# Fitting a nanobody to a cupin domain protein

The surface this nanobody covers is a patch of strands and loops on a cupin domain protein from Oceanospirillales. It is rich in acidic side chains, with aromatic rings and an exposed strand edge among them. Every structure and outcome here is computed, and none has been measured in a laboratory.

Target sequence: MSAEQANLFHEAPINPDREFQEKLIGNSGFTLERIVSHGHRTPDGEWYTSDDEEWVTVLAGSATLQLENRKEPYELKAGDYLTIPANTRHRVEWTDETCDTVWLALHVRGQS

Starting nanobody: QVQLVESGGGLVQTGGSLRLSCAASGRTSSINAMGWFRQAPGKEREFVSSIRGDISTKFYANSVKGRFTISRDNAKNTVYLQMNSLKAEDTAVYYCAAFTEYYVVYSSPSDVDYWGQGTQVTVSS

Backbone model:
Amino acid sequence: MSAEQANLFHEAPINPDREFQEKLIGNSGFTLERIVSHGHRTPDGEWYTSDDEEWVTVLAGSATLQLENRKEPYELKAGDYLTIPANTRHRVEWTDETCDTVWLALHVRGQS
Amino acid sequence: QVQLVESGGGLVQTGGSLRLSCAASGRTSSINAMGWFRQAPGKEREFVSSIRGDISTKFYANSVKGRFTISRDNAKNTVYLQMNSLKAEDTAVYYCAAFTEYYVVYSSPSDVDYWGQGTQVTVSS
Repeated sequence: MSAEQANLFHEAPINPDREFQEKLIGNSGFTLERIVSHGHRTPDGEWYTSDDEEWVTVLAGSATLQLENRKEPYELKAGDYLTIPANTRHRVEWTDETCDTVWLALHVRGQS
Repeated sequence: QVQLVESGGGLVQTGGSLRLSCAASGRTSSINAMGWFRQAPGKEREFVSSIRGDISTKFYANSVKGRFTISRDNAKNTVYLQMNSLKAEDTAVYYCAAFTEYYVVYSSPSDVDYWGQGTQVTVSS
């Protein structure tokens, strides 16, 4: 096994139809993903949920994230983070259309 | 090649429940997510629900949230759709779908690599 150097701001392929996603590291207890958005949002009429807790942060750019159980969306800019409890329906309402929004998402297995 | 076989469709009264199953066989290690789409007569095939294979993230169309639950049995390479509180508008052919690429969102029919043959669900009053 060898150490590998990488940069969280490395370029992502441009795709107007879908966000770029890559798994950085994980095991049976957690998964850490890097996501790059550019104007992407959760498709109309759809919601995400998970049995895992999700800690998500914005490293660059900006986005709006809506939880079903909250009236106001969260507005996230570089340095902001949010912990989404397990089994909480949520969606991304908007991501910046003028620059890349770089996210880290940490999924933590709950009671296990 | 991946083969998907659906079962569990049928006729049910409004308010009733059905449980659909989809068993995957063949090169199942290539599957990153599985899910369900449906098509009513005269309408386009629409997303219902999906589940990632690597983590427990599940996706639902708004029209079925709170009523349908997707789950997975990794040992059997099978996904299930528990459909409760069924309504007439749920009447459709339900198709199992498998995605072999890694995506952030698993809800587009254009991203599906393998489809099942479909199973009819009919909800009567």

Residues are numbered sequentially along each chain, without an antibody numbering scheme. At the start, the binder's CDR2 loop and adjoining framework run along target residues Gly45 to Asp52, while CDR3 reaches target Arg18, Glu19 and Gln21. Each design makes replacements in the baseline, the best binder predicted so far.

## Lys58→Phe and Tyr103→Glu

Are Lys58→Phe and Tyr103→Glu expected to enhance or reduce affinity? They are expected to reduce it, so the baseline stays. Binder Lys58 forms a salt bridge with target Asp51, and binder Tyr103 rests against target Arg18. Phenylalanine cannot keep that bridge, but the new design has no reliable pose to show which replacement does the harm.

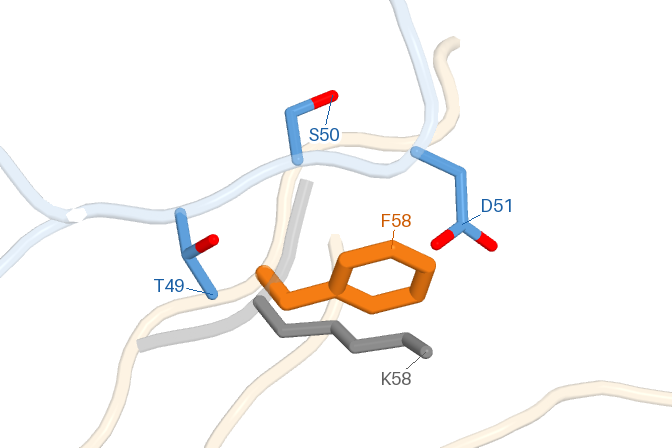
Lys58→Phe, with the old side chain in gray, the new one in orange, and target Thr49, Ser50 and Asp51 in blue. Each close-up shows one of several predicted models, with close polar atoms joined by dashes; the text counts only contacts that most of the models share.

## Tyr102→Pro

Would Tyr102→Pro help or hurt the interaction? It is predicted to help, and joins the baseline. The tyrosine touches and hydrogen-bonds to target Gln21. Proline instead lies against target Phe20 and makes a backbone-to-backbone hydrogen bond with Gln21. Its rigid ring may favor a loop shape that suits this strand.

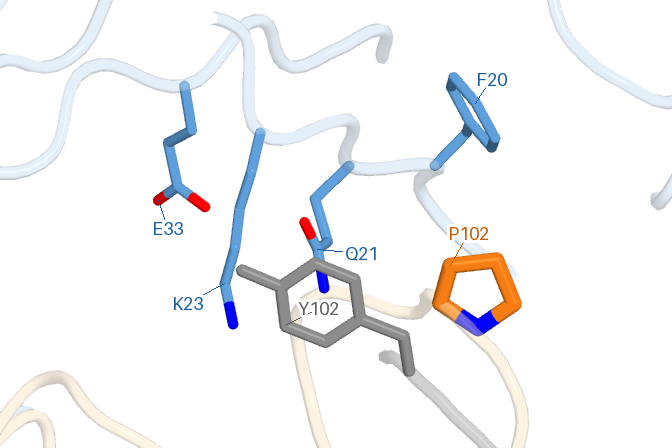
Tyr102→Pro beside target Phe20 and Gln21.

## Ser56→Thr and Asp111→Tyr

What should we expect Ser56→Thr and Asp111→Tyr to do to binding? They are predicted to weaken it, and neither is kept. Threonine preserves serine's hydrogen bonds to the target's Ser50–Asp52 loop and adds one to Asp52. Tyrosine touches target Asp17 and Arg18 but gives up aspartate's salt bridge to Arg18, a loss that may outweigh the new contacts.

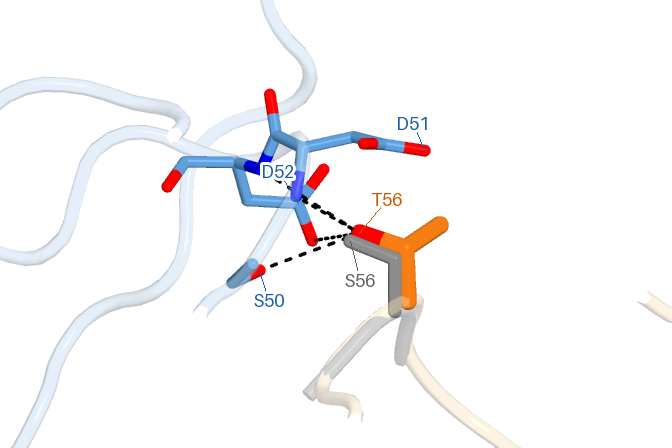
Ser56→Thr with target Ser50, Asp51 and Asp52.

## Thr57→Phe and Lys58→Met

Suppose Thr57→Phe and Lys58→Met go in together: is that an upgrade? Yes, a predicted upgrade, and both are carried forward. Threonine only grazes target Tyr48, Ser50, His90 and His107, whereas phenylalanine settles against them. Methionine loses lysine's salt bridge to target Asp51, but keeps the backbone hydrogen bond with target Thr49 and lies along Thr49 and Ser50. Fuller packing may repay the lost charge pair, though neither replacement can be credited alone.

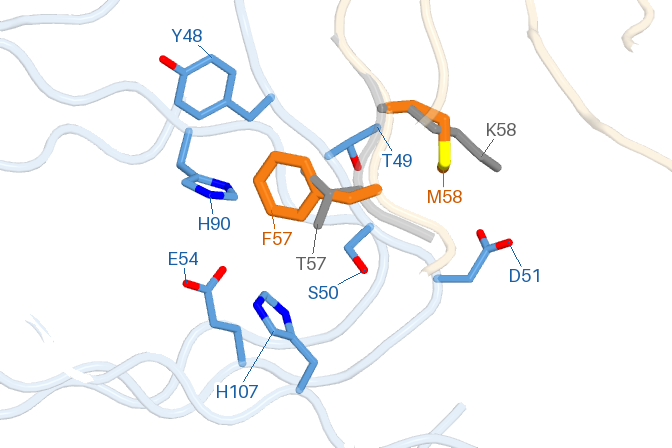
Thr57→Phe and Lys58→Met among target Tyr48, Thr49, Ser50, His90 and His107.

## Phe57→Tyr and Met58→Glu

Should Phe57→Tyr and Met58→Glu raise or lower affinity? They are expected to lower it sharply, and are dropped. Tyrosine retains most of phenylalanine's packing and adds hydrogen bonds to target Glu54 and His90. Glutamate loses methionine's packing against target Thr49 and Ser50 and puts a negative charge near target Asp51. Repulsion is a plausible cause, although the added hydroxyl may have its own cost.

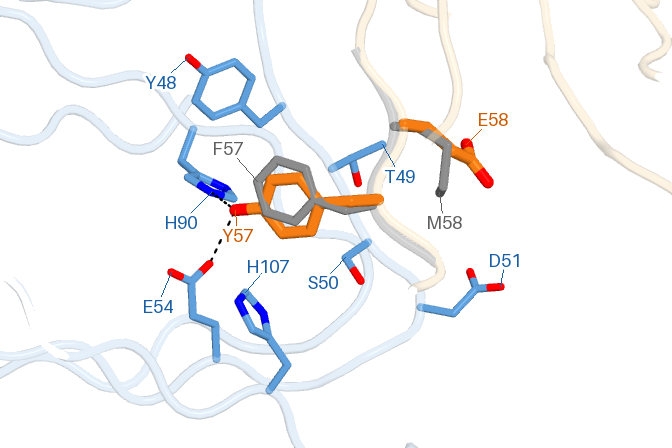
Phe57→Tyr and Met58→Glu near target Thr49, Asp51, Glu54 and His90.

## Ile55→Gln and Tyr103→Lys

Would Ile55→Gln and Tyr103→Lys help or hurt? They hurt predicted binding badly, leaving the baseline unchanged. Binder Ile55 sits against target Thr31 and His107, and binder Tyr103 against target Arg18. Glutamine makes a nonpolar contact polar, and lysine could repel the arginine, but these are guesses because the design cannot be placed with confidence.

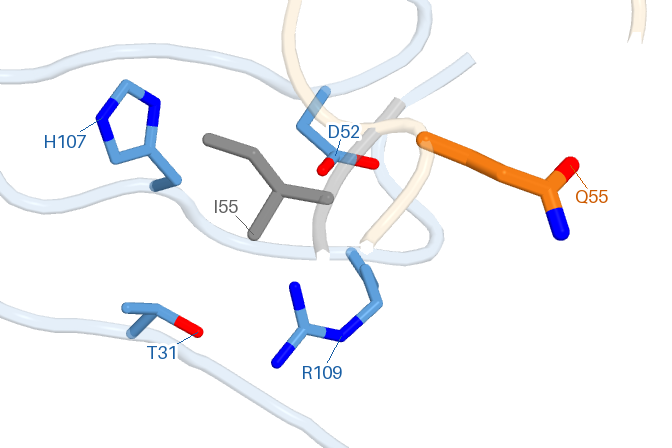
Ile55→Gln overlaid on the earlier design's pose, near target Thr31 and His107.

## Ser107→Arg and Asp111→Gly

What are Ser107→Arg and Asp111→Gly likely to do to binding strength? They are predicted to weaken it greatly, and are set aside. The pair removes both serine's hydrogen bond to target Glu46 and aspartate's salt bridge to target Arg18. Arginine might seem a natural partner for glutamate, yet it may be too large here. No dependable pose is available to check.

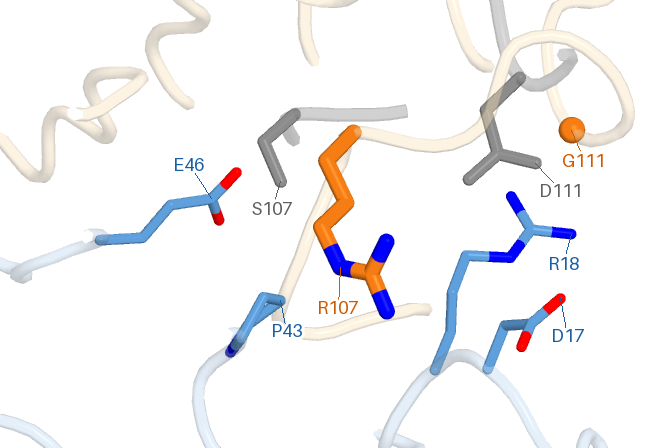
Ser107→Arg and Asp111→Gly with target Arg18 and Glu46.

## Arg52→Lys and Tyr103→Phe

Suppose the binder takes Arg52→Lys and Tyr103→Phe: would that be an upgrade? No, it is a large predicted downgrade, and the baseline stands. Both look conservative, yet the binding pose becomes uncertain. Lysine may not reproduce the geometry of arginine's salt bridge to target Glu33, while the ring beside target Arg18 loses its hydroxyl. Either could matter.

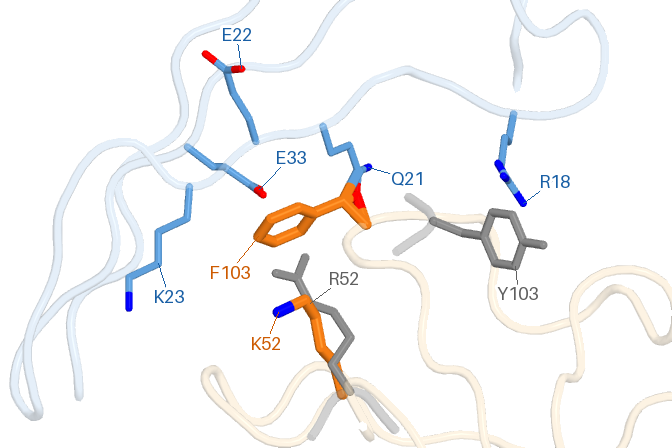
Arg52→Lys and Tyr103→Phe near target Arg18, Gln21 and Glu33.

## Phe59→Thr and Val104→Thr

Are Phe59→Thr and Val104→Thr expected to enhance or reduce affinity? They are expected to enhance it greatly, and both enter the baseline. Binder Thr59 keeps phenylalanine's contact with target Tyr48 and also meets target Glu46. Binder Thr104, shaped much like valine, still fits against target Gln21 and Ile35, and now hydrogen-bonds to target Glu19 where valine only touched it. Small polar side chains may suit these acidic surroundings, but their separate shares are unknown.

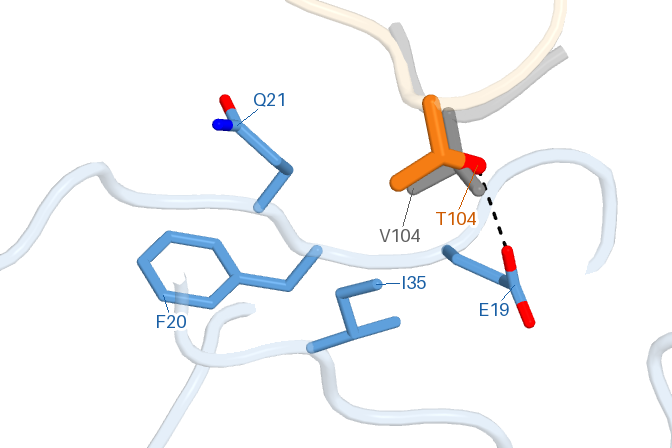
Val104→Thr with target Glu19, Gln21 and Ile35.

## Pro102→Ser

Would Pro102→Ser help or hurt the interaction? Neither, really, according to the prediction, so proline stays. In the current baseline proline only brushes target Gln21, whereas serine hydrogen-bonds to it. The starting tyrosine also bonds to Gln21, so a compact side chain may count for more here than either that bond or proline's rigidity.

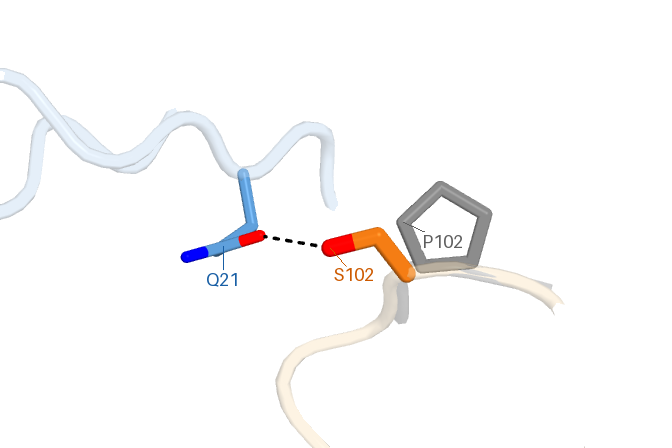
Pro102→Ser beside target Gln21.

## Val105→Ile and Ser107→Phe

What would Val105→Ile and Ser107→Phe do to binding, if anything? They are predicted to weaken it severely, and are discarded. Binder Val105 leans on target Tyr48, and binder Ser107 hydrogen-bonds to target Glu46. Both replacements add bulk, and phenylalanine lacks the hydroxyl. Crowding is a reasonable suspicion, although no trustworthy pose shows it.

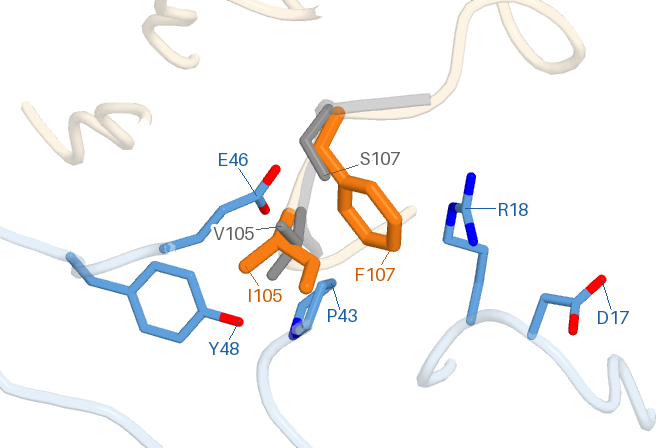
Val105→Ile and Ser107→Phe near target Pro43, Glu46 and Tyr48.

## Asp54→His and Ser107→Gly

If Asp54→His and Ser107→Gly are swapped in, is that an upgrade? No, it is a steep downgrade in predicted binding, and neither is retained. Histidine would remove the binder's negative charge near target Glu33, which sounds useful, but glycine has no side chain to bond with target Glu46. The design finds no convincing pose, so the cause remains open.

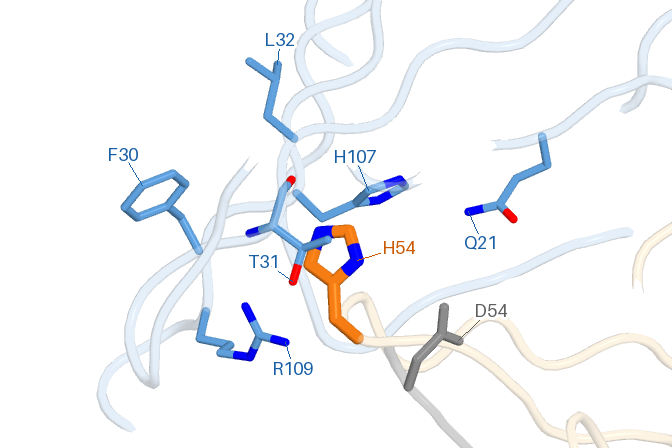
Asp54→His overlaid on the earlier design's pose, near target Thr31, His107 and Arg109.

## Ser56→Lys and Ser110→Tyr

Should Ser56→Lys and Ser110→Tyr raise or lower affinity? They are expected to lower it, so the baseline holds. Lysine makes backbone hydrogen bonds with target Ser50 and Asp51, but loses serine's side-chain bonds to Asp51 and forms no salt bridge in return. Binder Ser110 hardly reaches target Arg18, and tyrosine there finds no lasting partner. The lost hydroxyl bonds may explain the decline.

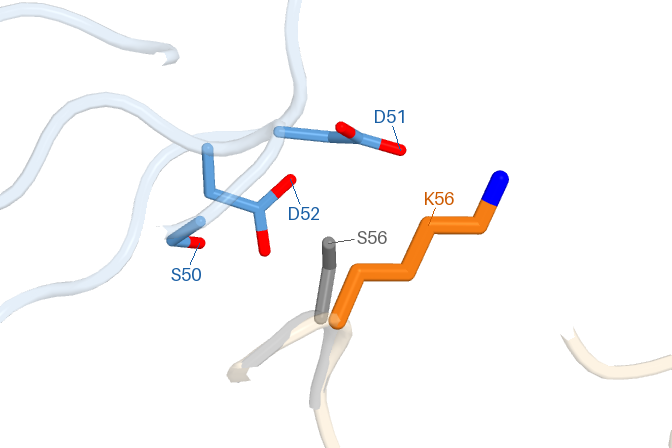
Ser56→Lys with target Ser50, Asp51 and Asp52.

## Ser107→Thr

Would Ser107→Thr help or hurt? It is predicted to hurt a great deal, and serine stays. Threonine keeps the hydrogen bond to target Glu46 and also presses against that residue. Meanwhile binder Thr59 loses contact with Glu46, and binder Lys65 with target Trp47. The extra methyl group may nudge neighboring contacts apart, suggesting that this site has little spare room.

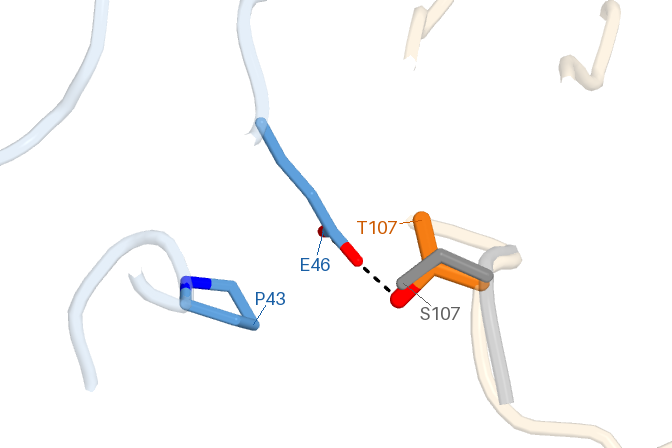
Ser107→Thr beside target Pro43 and Glu46.

## Arg52→Ile

What should we expect from Arg52→Ile? Much weaker predicted binding, so arginine remains. Isoleucine loses the salt bridge to target Glu33 and makes no consistent target contact, while binder Ser56 loses hydrogen bonds to target Asp51. Because this replacement comes alone, it points directly to the value of arginine, probably through its reach and charged tip.

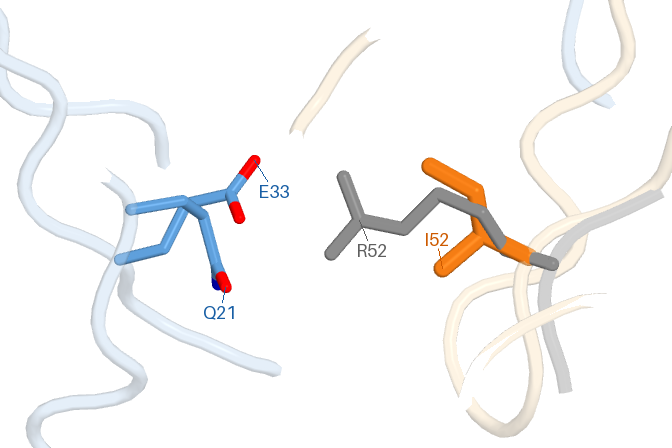
Arg52→Ile with target Gln21 and Glu33.

## Ser56→Thr and Phe57→His

Suppose Ser56→Thr and Phe57→His are combined: is binding upgraded? No, the prediction is a large downgrade, and both are left out. Threonine trades serine's side-chain hydrogen bonds to target Asp51 for a backbone one, and also bonds to target Asp52. Histidine touches target Tyr48 as phenylalanine does. Its more polar ring may fit less well, but the contacts do not explain so large a drop.

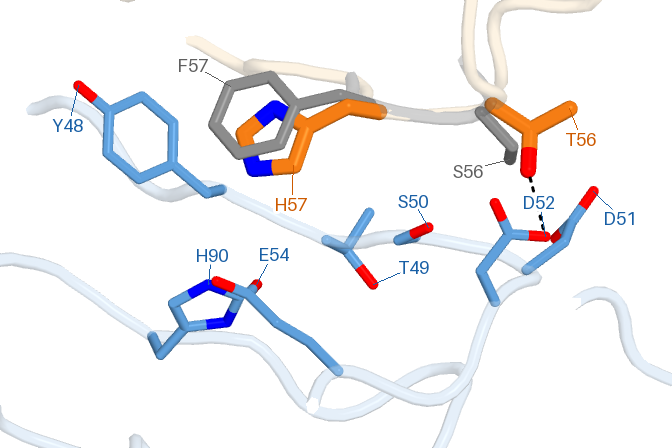
Ser56→Thr and Phe57→His among target Tyr48, Ser50, Asp51 and Asp52.

## Ile55→Phe and Ser108→Leu

Are Ile55→Phe and Ser108→Leu expected to enhance or reduce affinity? They are expected to do neither, and the baseline is kept. Phenylalanine covers target Thr31 and His107 as isoleucine does, suggesting that either hydrophobic group can serve. Binder Ser108 only skims target Arg18, and leucine there has no stable contact.

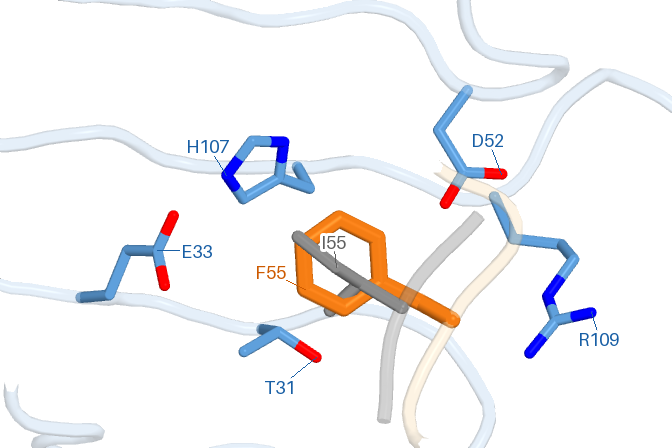
Ile55→Phe near target Thr31 and His107.

## What this target wants from a binder

The best design overall carries Thr57→Phe, Lys58→Met, Phe59→Thr, Tyr102→Pro and Val104→Thr. It is predicted to bind far better than the starting nanobody, with a confidently modelled interface.

Final sequence: QVQLVESGGGLVQTGGSLRLSCAASGRTSSINAMGWFRQAPGKEREFVSSIRGDISFMTYANSVKGRFTISRDNAKNTVYLQMNSLKAEDTAVYYCAAFTEPYTVYSSPSDVDYWGQGTQVTVSS

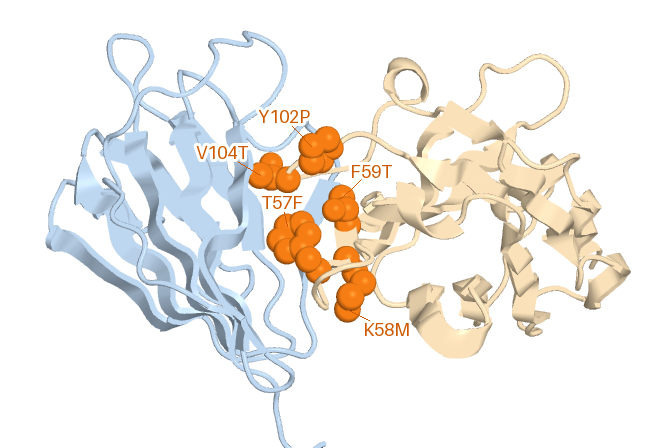
The whole final complex, with the target in pale blue, the binder in pale orange and the side chains that differ from the start as orange spheres.

The predictions favor a binder that pairs its backbone with the target's exposed edge: binder Met58, Tyr60 and Asn62 bond to target Thr49, Trp47 and Gly45, respectively. The clearest side-chain preferences are binder Arg52, for its salt bridge to target Glu33, and binder Ser107, a small hydrogen-bond donor to target Glu46. Binder Ser56 at target Asp51, and binder Tyr103 and Asp111 at target Arg18, also look worth keeping, though that evidence comes only from paired replacements.

Elsewhere on the binder, the predictions favor a hydrophobic group at 55, phenylalanine with methionine at 57 and 58, threonines together at 59 and 104, and a compact residue at 102. They argue against extra bulk at 107, against giving up arginine at 52 and, less directly, against a negative charge at 58. They also give no support to adding positive charge simply because the target's surface is acidic.